Redesigning a minibinder for Arabidopsis DIR1

We begin with a 68-residue minibinder that rests its first two helices against DIR1, a putative lipid-transfer protein from Arabidopsis thaliana. Every structure here is computed, and the effect of each substitution is inferred from those predictions rather than measured.

Our target: AIDLCGMSQDELNECKPAVSKENPTSPSQPCCTALQHADFACLCGYKNSPWLGSFGVDPELASALPKQCGLANAPTC

Our starting design: GLEEAFEKLAKKTTDEDIRDKILDNLLAYEGKRAAAAAAGGSEEEMEEIEEAAEEAIEELEEEIERRQ

Folding the sequences together gives this model.
């Protein structure tokens, strides 16, 4: 299977509700586990992608997600 | 790239299951492009990735129309 930035499609989808503009939730345990092996520099490259808003993704929530999972290694984008 | 096409498709529906599938396909497209670029992929490889994404868009568009 093809992964993006070290995360599988299922793992990315687990994190989607935690970065939603409408009714954001706390990140799920599978989401936080997936972020432990994610390539954060790669993910930061997508932060300003214009299509994020069309899928209901808040780029600021996405940037804060590793911190919400308690992952101190997260770079600031 | 096809990012704009996926974005436009997502705007046609509020069905969260379909929007998840659209995002899935966009992320797969981005991941395949990134992997091909890292491997020194040719223009032909990029065209094949784009063609597969276009087919996925057509299938998702039909599903959206069925749900309206």
């Amino acid at each position: 299977a093809i992964d993006l930035c070290g995360m599988s499609q299922d793992e990315l989808n687990e994190c989607k509700p935690a970065v939603s503009k409408e009714n954001p939730t706390s990140p799920s345990q599978p989401c936080c586990t997936a972020l432990q092996h994610a390539d954060f520099a790669c993910l930061c490259g997508y932060k300003n992608s214009p299509w994020l808003g069309s899928f209901g993704v808040d780029p600021e929530l996405a940037s804060a997600l590793p911190k919400q999972c308690g992952l101190a290694n997260a770079p600031t984008c | 790239g096809l990012e704009e096409a996926f974005e436009k498709l997502a705007k046609k529906t509020t069905d969260e299951d379909i929007r998840d599938k659209i995002l899935d396909n966009l992320l797969a497209y981005e991941g395949k492009r990134a992997a091909a670029a890292a491997a020194g992929g040719s223009e032909e490889e990029m065209e094949e990735i784009e063609e597969a994404a276009e087919e996925a868009i057509e299938e998702l568009e039909e599903e959206i129309e069925r749900r309206q």

From the binder's first helix, Glu3, Glu7 and Ala10 meet a target patch made of Trp51, Ser54 and Phe55. The second helix shares that patch, then runs past the target's Lys16 and Leu12 toward its Tyr46, Leu4 and Ile2. Each round modifies the best design so far, which we call the reference.

1. If we change glutamate 7 to leucine, what we see is looser predicted binding. Glu7 lies against the target's Trp51 and hydrogen-bonds to its Ser54. Leucine cannot make that bond, but the new complex is too uncertain to reveal the cause. We keep glutamate.

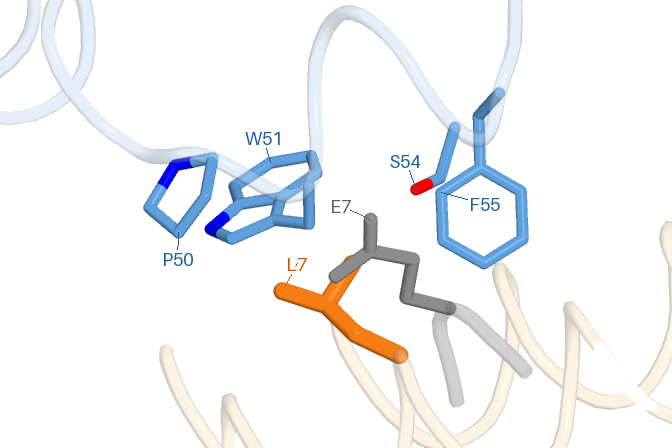
Glutamate 7 to leucine near target Trp51 and Ser54, with the old side chain gray, the new one orange and target residues blue. Each close-up shows one of several predicted models, with close polar atoms joined by dashes; the text counts only contacts that most of the models share.

2. Against the reference, glutamate 7 to alanine likely ties on predicted binding. Alanine only grazes the target's Ser54 and Phe55, and the binder's hydrogen bonds to Ser54 from positions 7 and 19 disappear. Those bonds therefore seem dispensable here. A tie leaves the reference unchanged.

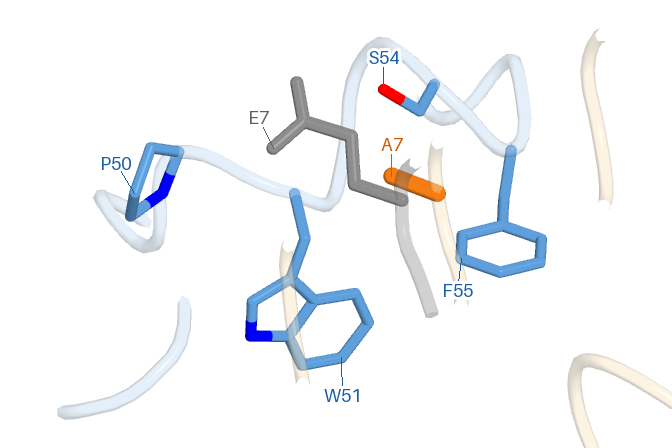
Glutamate 7 to alanine, beside target Trp51, Ser54 and Phe55.

3. With lysine 11 to histidine, arginine 19 to asparagine and lysine 32 to tyrosine, modelled binding worsens. Originally, Lys11 brushes target Ser54, Arg19 bonds to that serine's backbone, and Lys32 leans on target Ile2. The variant cannot be placed reliably, so we drop it without blaming any one substitution.

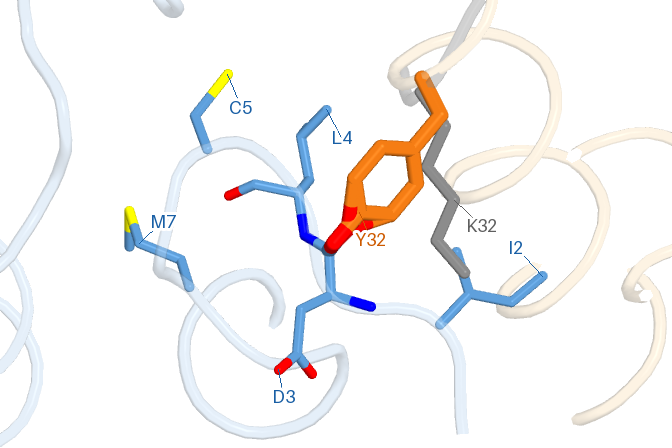
Lysine 32 to tyrosine near target Ile2, Asp3 and Leu4, with the old binder overlaid on the new pose.

4. After glutamate 7 to lysine, leucine 27 to isoleucine and glutamate 30 to glutamine, predicted affinity stands far below that of the reference. The original residues together cover the target's Leu4, Leu12, Tyr46, Trp51 and Ser54. With no trustworthy arrangement for the variant, we cannot tell which change matters, and we retain the starting design.

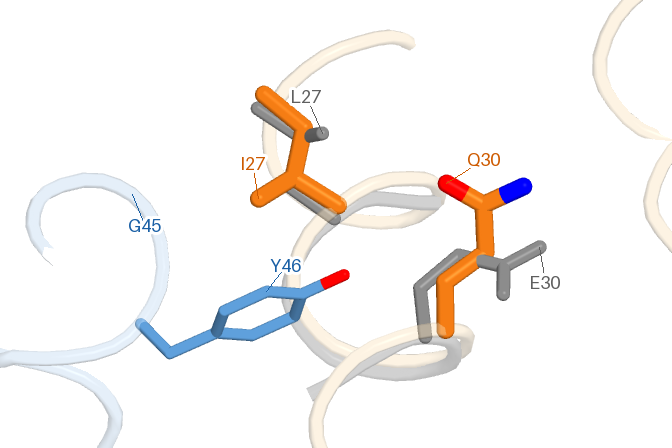
Leucine 27 to isoleucine and glutamate 30 to glutamine near target Gly45 and Tyr46, with the old binder overlaid on the new pose.

5. If we change alanine 28 to leucine, glutamate 30 to leucine and alanine 34 to glutamine, we see tighter predicted binding. All three sit on the second helix. Leu28 settles against target Ile2, which alanine hardly reaches. Where Glu30 meets target Tyr46, Leu30 also engages the target's Leu4 and Trp51. Position 34, previously without a lasting contact, now hydrogen-bonds to the backbone of target Cys5. Better coverage of nonpolar surface plausibly outweighs binder Leu23 losing touch with Trp51, though we cannot divide the credit. All three carry forward.

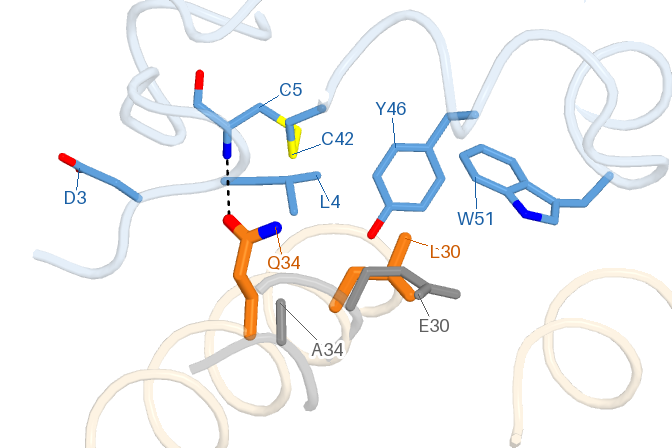
Glutamate 30 to leucine and alanine 34 to glutamine, among target Leu4, Cys5, Tyr46 and Trp51.

6. Against the new reference, alanine 10 to methionine with lysine 11 to asparagine likely loses on predicted binding. These first-helix positions keep their respective target partners, Phe55 and, faintly, Ser54. Binder Arg19 loses its hydrogen bond, while Leu27 and Gln34 gain packing. Methionine may crowd a spot that suits alanine, but it is not tested alone. We keep neither.

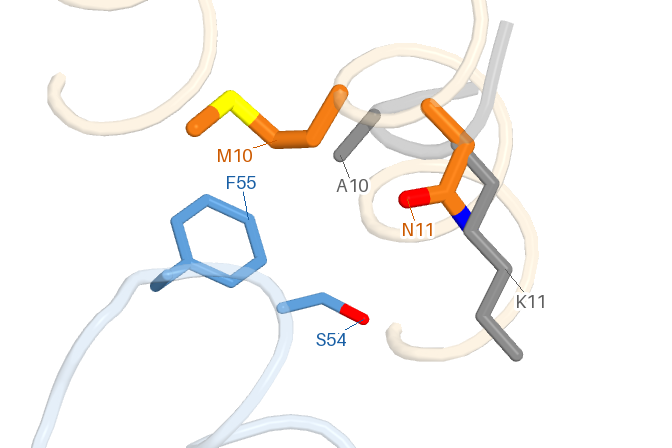
Alanine 10 to methionine and lysine 11 to asparagine, facing target Ser54 and Phe55.

7. With glutamate 7 to isoleucine and alanine 10 to leucine, computed binding worsens. Ile7 trades target Ser54 for Pro50 while staying on Trp51. Leu10 still meets target Phe55, but the binder's Ile22 and Leu26 come off that ring, and its Leu23 leaves target Lys16. Despite some new contacts farther along, the added bulk may be pushing part of the second helix away. The reference stays.

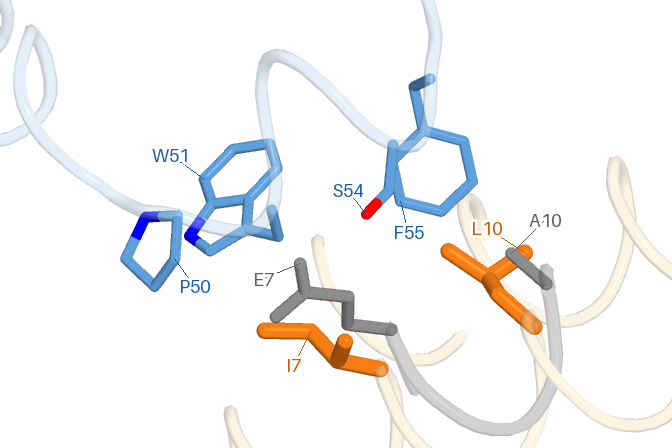
Glutamate 7 to isoleucine and alanine 10 to leucine, with target Pro50, Trp51 and Phe55.

8. After glutamate 7 to alanine and leucine 23 to tryptophan, expected affinity stands above that of the reference. Ala7 keeps target Trp51 but gives up Ser54. On the second helix, Trp23 preserves leucine's contacts with the target's Lys16 and Phe55 and adds a hydrogen bond to its Asn13. A broad ring bearing a hydrogen-bond donor plausibly suits this mixed surface. Alanine's earlier tie points toward tryptophan, although that was in another background. We adopt both.

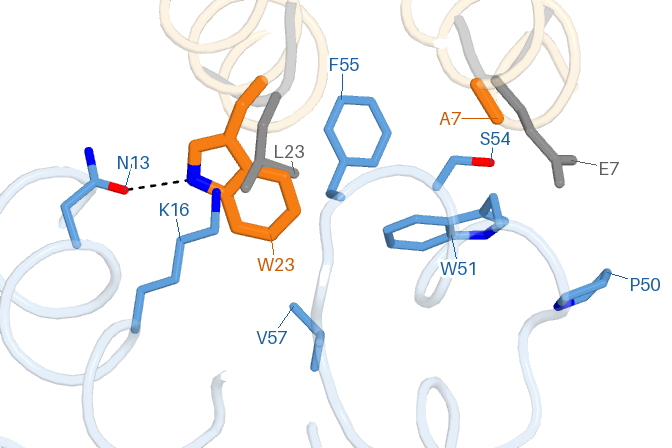
Leucine 23 to tryptophan and glutamate 7 to alanine, around target Asn13, Lys16, Trp51 and Phe55.

9. If we change arginine 19 to histidine, we see steady predicted binding. This second-helix position loses its bond to the backbone of target Ser54 and now merely skims that residue, while binder Lys32 leaves target Ile2. Neither contact appears essential. Arginine remains.

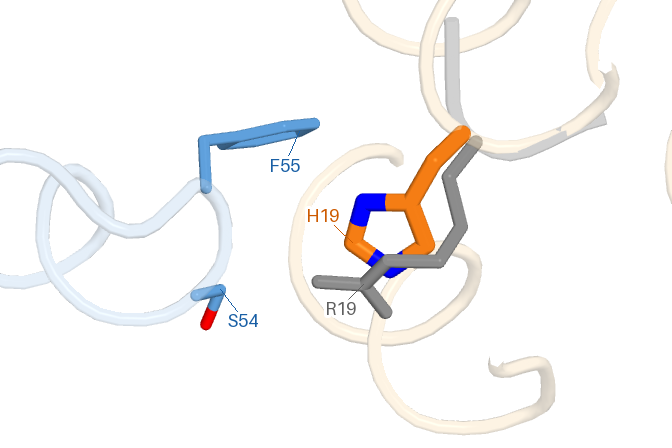
Arginine 19 to histidine, next to target Ser54 and Phe55.

10. Against the reference, tryptophan 23 to glutamine likely loses heavily on predicted binding. Glutamine still touches the target's Lys16 and Phe55, and hydrogen-bonds to Lys16 instead of Asn13. Binder Asp20 even regains a salt bridge with that lysine. These polar contacts apparently cannot replace the large ring and its bond to Asn13, so tryptophan stays.

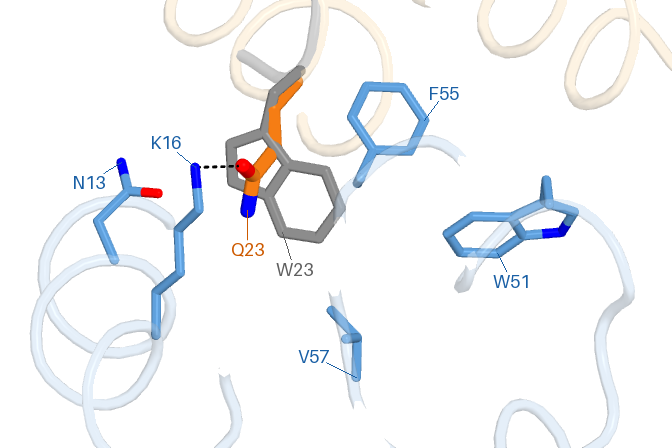
Tryptophan 23 to glutamine, among target Asn13, Lys16 and Phe55.

11. With aspartate 24 to asparagine, modelled binding improves. Before and after, this second-helix residue hydrogen-bonds to target Asn13 and, through its own backbone, to target Gln9. The contacts do not explain the gain, though a neutral amide may cost less to withdraw from water than a charged group. Asn24 joins the reference.

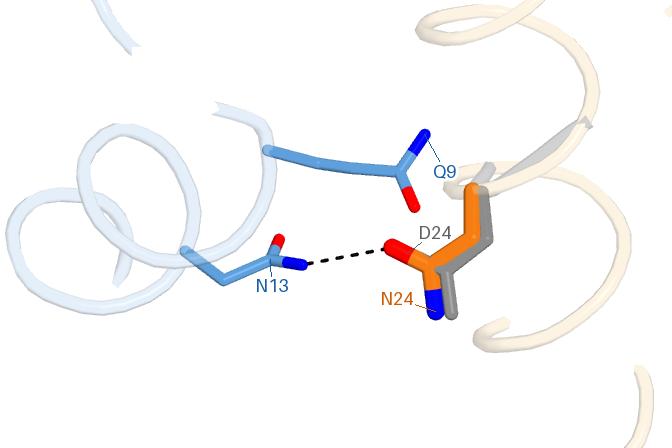
Aspartate 24 to asparagine, facing target Gln9 and Asn13.

12. After lysine 11 to glutamate, predicted affinity stands level with that of the reference. Glutamate turns a glancing contact with target Ser54 into packing and a hydrogen bond. Elsewhere, binder Trp23 gains target Trp51, and binder Leu28 loses target Ile2. The new bond may simply replace one to water. We keep lysine.

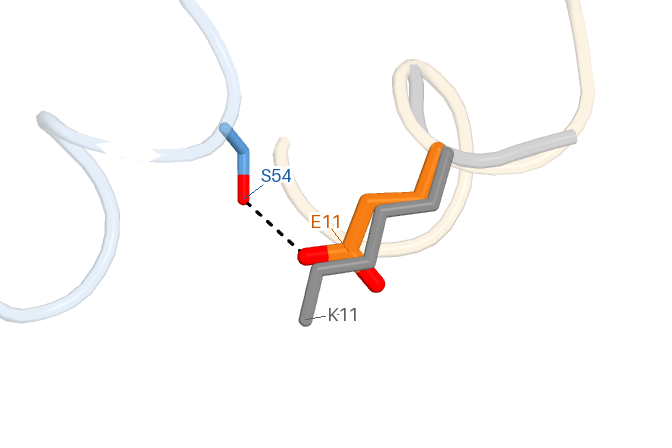
Lysine 11 to glutamate, beside target Ser54.

13. If we return tryptophan 23 to leucine and leucine 30 to glutamate, we see much looser predicted binding. Leu23 lacks the bond to target Asn13. Glu30 exchanges packing against the target's Leu4, Tyr46 and Trp51 for a hydrogen bond to Tyr46, and binder Leu26 leaves target Phe55. Added polar contacts from the binder's Asp20 and Gln34 do not seem to compensate. We discard both substitutions.

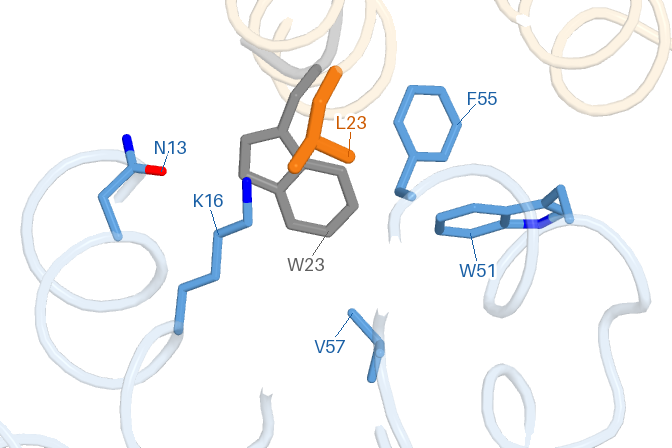
Tryptophan 23 to leucine, among target Asn13, Lys16 and Phe55.

14. Against the reference, leucine 30 to glutamine likely loses by a wide margin on predicted binding. Glutamine keeps target Leu4 and, along with binder Gln34, hydrogen-bonds to target Tyr46, but it no longer lies against the rings of Tyr46 and Trp51. This isolates position 30 and suggests that nonpolar packing is what counts there. Leucine stays.

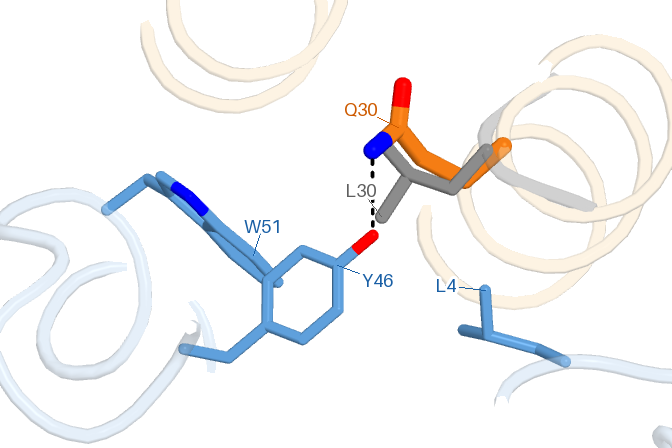
Leucine 30 to glutamine, with target Leu4, Tyr46 and Trp51.

15. With isoleucine 22 to asparagine, computed binding improves. Either side chain reaches from the second helix to target Phe55, and no other contact changes, so the interface gives us no clear reason to prefer the polar one. We carry Asn22 forward.

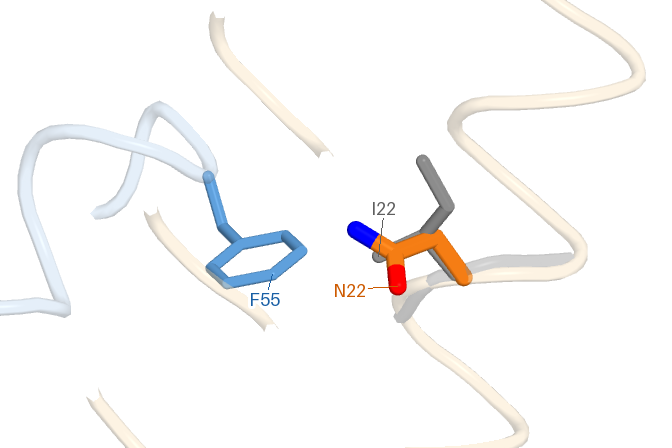
Isoleucine 22 to asparagine, next to target Phe55.

16. After lysine 11 to glutamate in this new background, expected affinity stands level with that of the reference. Glutamate again rests on target Ser54 and bonds to it, where lysine scarcely makes contact. This time nothing is lost elsewhere, which suggests the bond itself is worth little. Lysine remains.

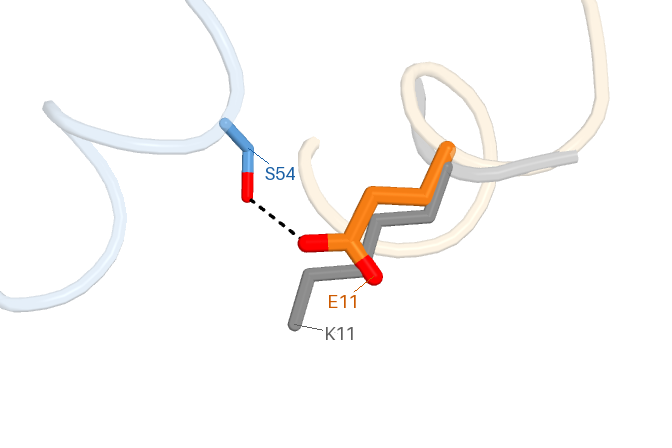
Lysine 11 to glutamate, shown with target Ser54.

17. If we change leucine 30 to glutamine with Asn22 now in place, we see far looser predicted binding. Packing against the target's Tyr46 and Trp51 again gives way to hydrogen bonds with Tyr46, and binder Asn24 also loses its backbone bond to target Gln9. The repeat supports a hydrophobic residue here, and we retain leucine.

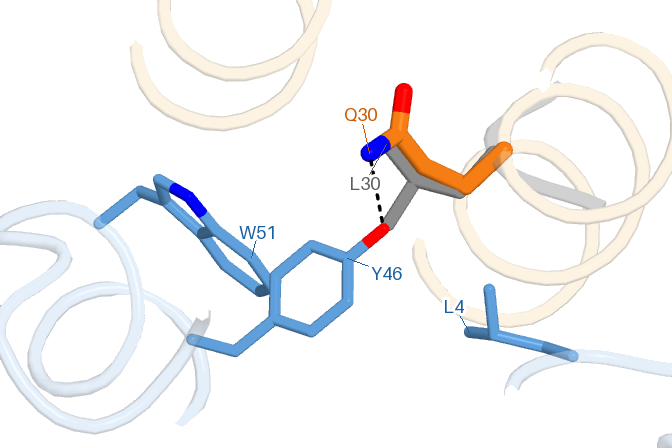
Leucine 30 to glutamine, beside target Leu4, Tyr46 and Trp51.

18. Against the reference, alanine 7 to lysine likely wins narrowly on predicted binding. Lysine keeps target Trp51 and extends to the neighbouring Pro50, while binder Trp23 also picks up Trp51. Its flexible stem may pack while its charged tip stays in water, an option leucine and isoleucine lack. Its presence in round 4 shows why we cannot judge a substitution from a group. We adopt it.

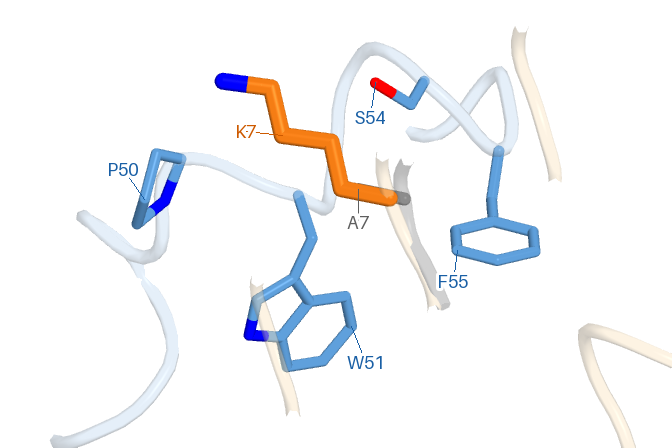
Alanine 7 to lysine, near target Pro50 and Trp51.

That gives us the best design overall, with a confidently modelled interface and predicted binding far better than at the start. It carries Lys7, Asn22, Trp23, Asn24, Leu28, Leu30 and Gln34.

Its sequence: GLEEAFKKLAKKTTDEDIRDKNWNNLLLYLGKRQAAAAAGGSEEEMEEIEEAAEEAIEELEEEIERRQ

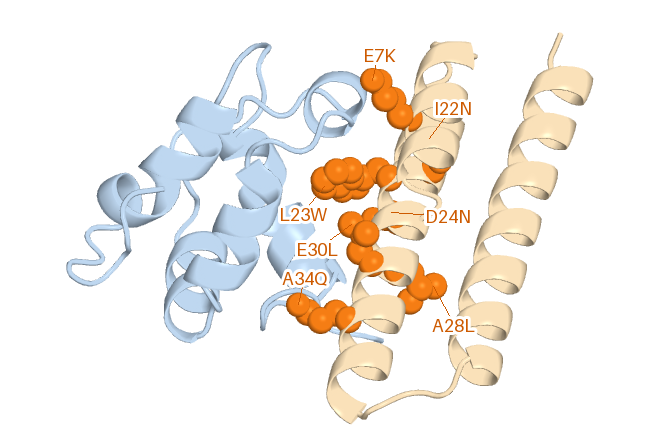
The final complex, with the target pale blue, the binder pale orange and side chains that differ from the start as orange spheres.

So what does DIR1 want from a binder? The predictions favor two anchors on the second helix: tryptophan at 23, covering the target's Lys16, Trp51 and Phe55 while bonding to its Asn13, and leucine at 30, against its Leu4, Tyr46 and Trp51. Around these, they prefer asparagine at 22 and 24 and, slightly, lysine at 7. Binder leucines 26, 27 and 28 extend the packing, and Gln34 reaches the target's backbone, though none of these is tested alone.

The predictions also lean toward a small residue at 10 and away from branched hydrophobic ones at 7, and they give little reward for hydrogen bonds to target Ser54. Above all, they argue against trading either anchor for a polar side chain such as glutamine, even when it brings new hydrogen bonds.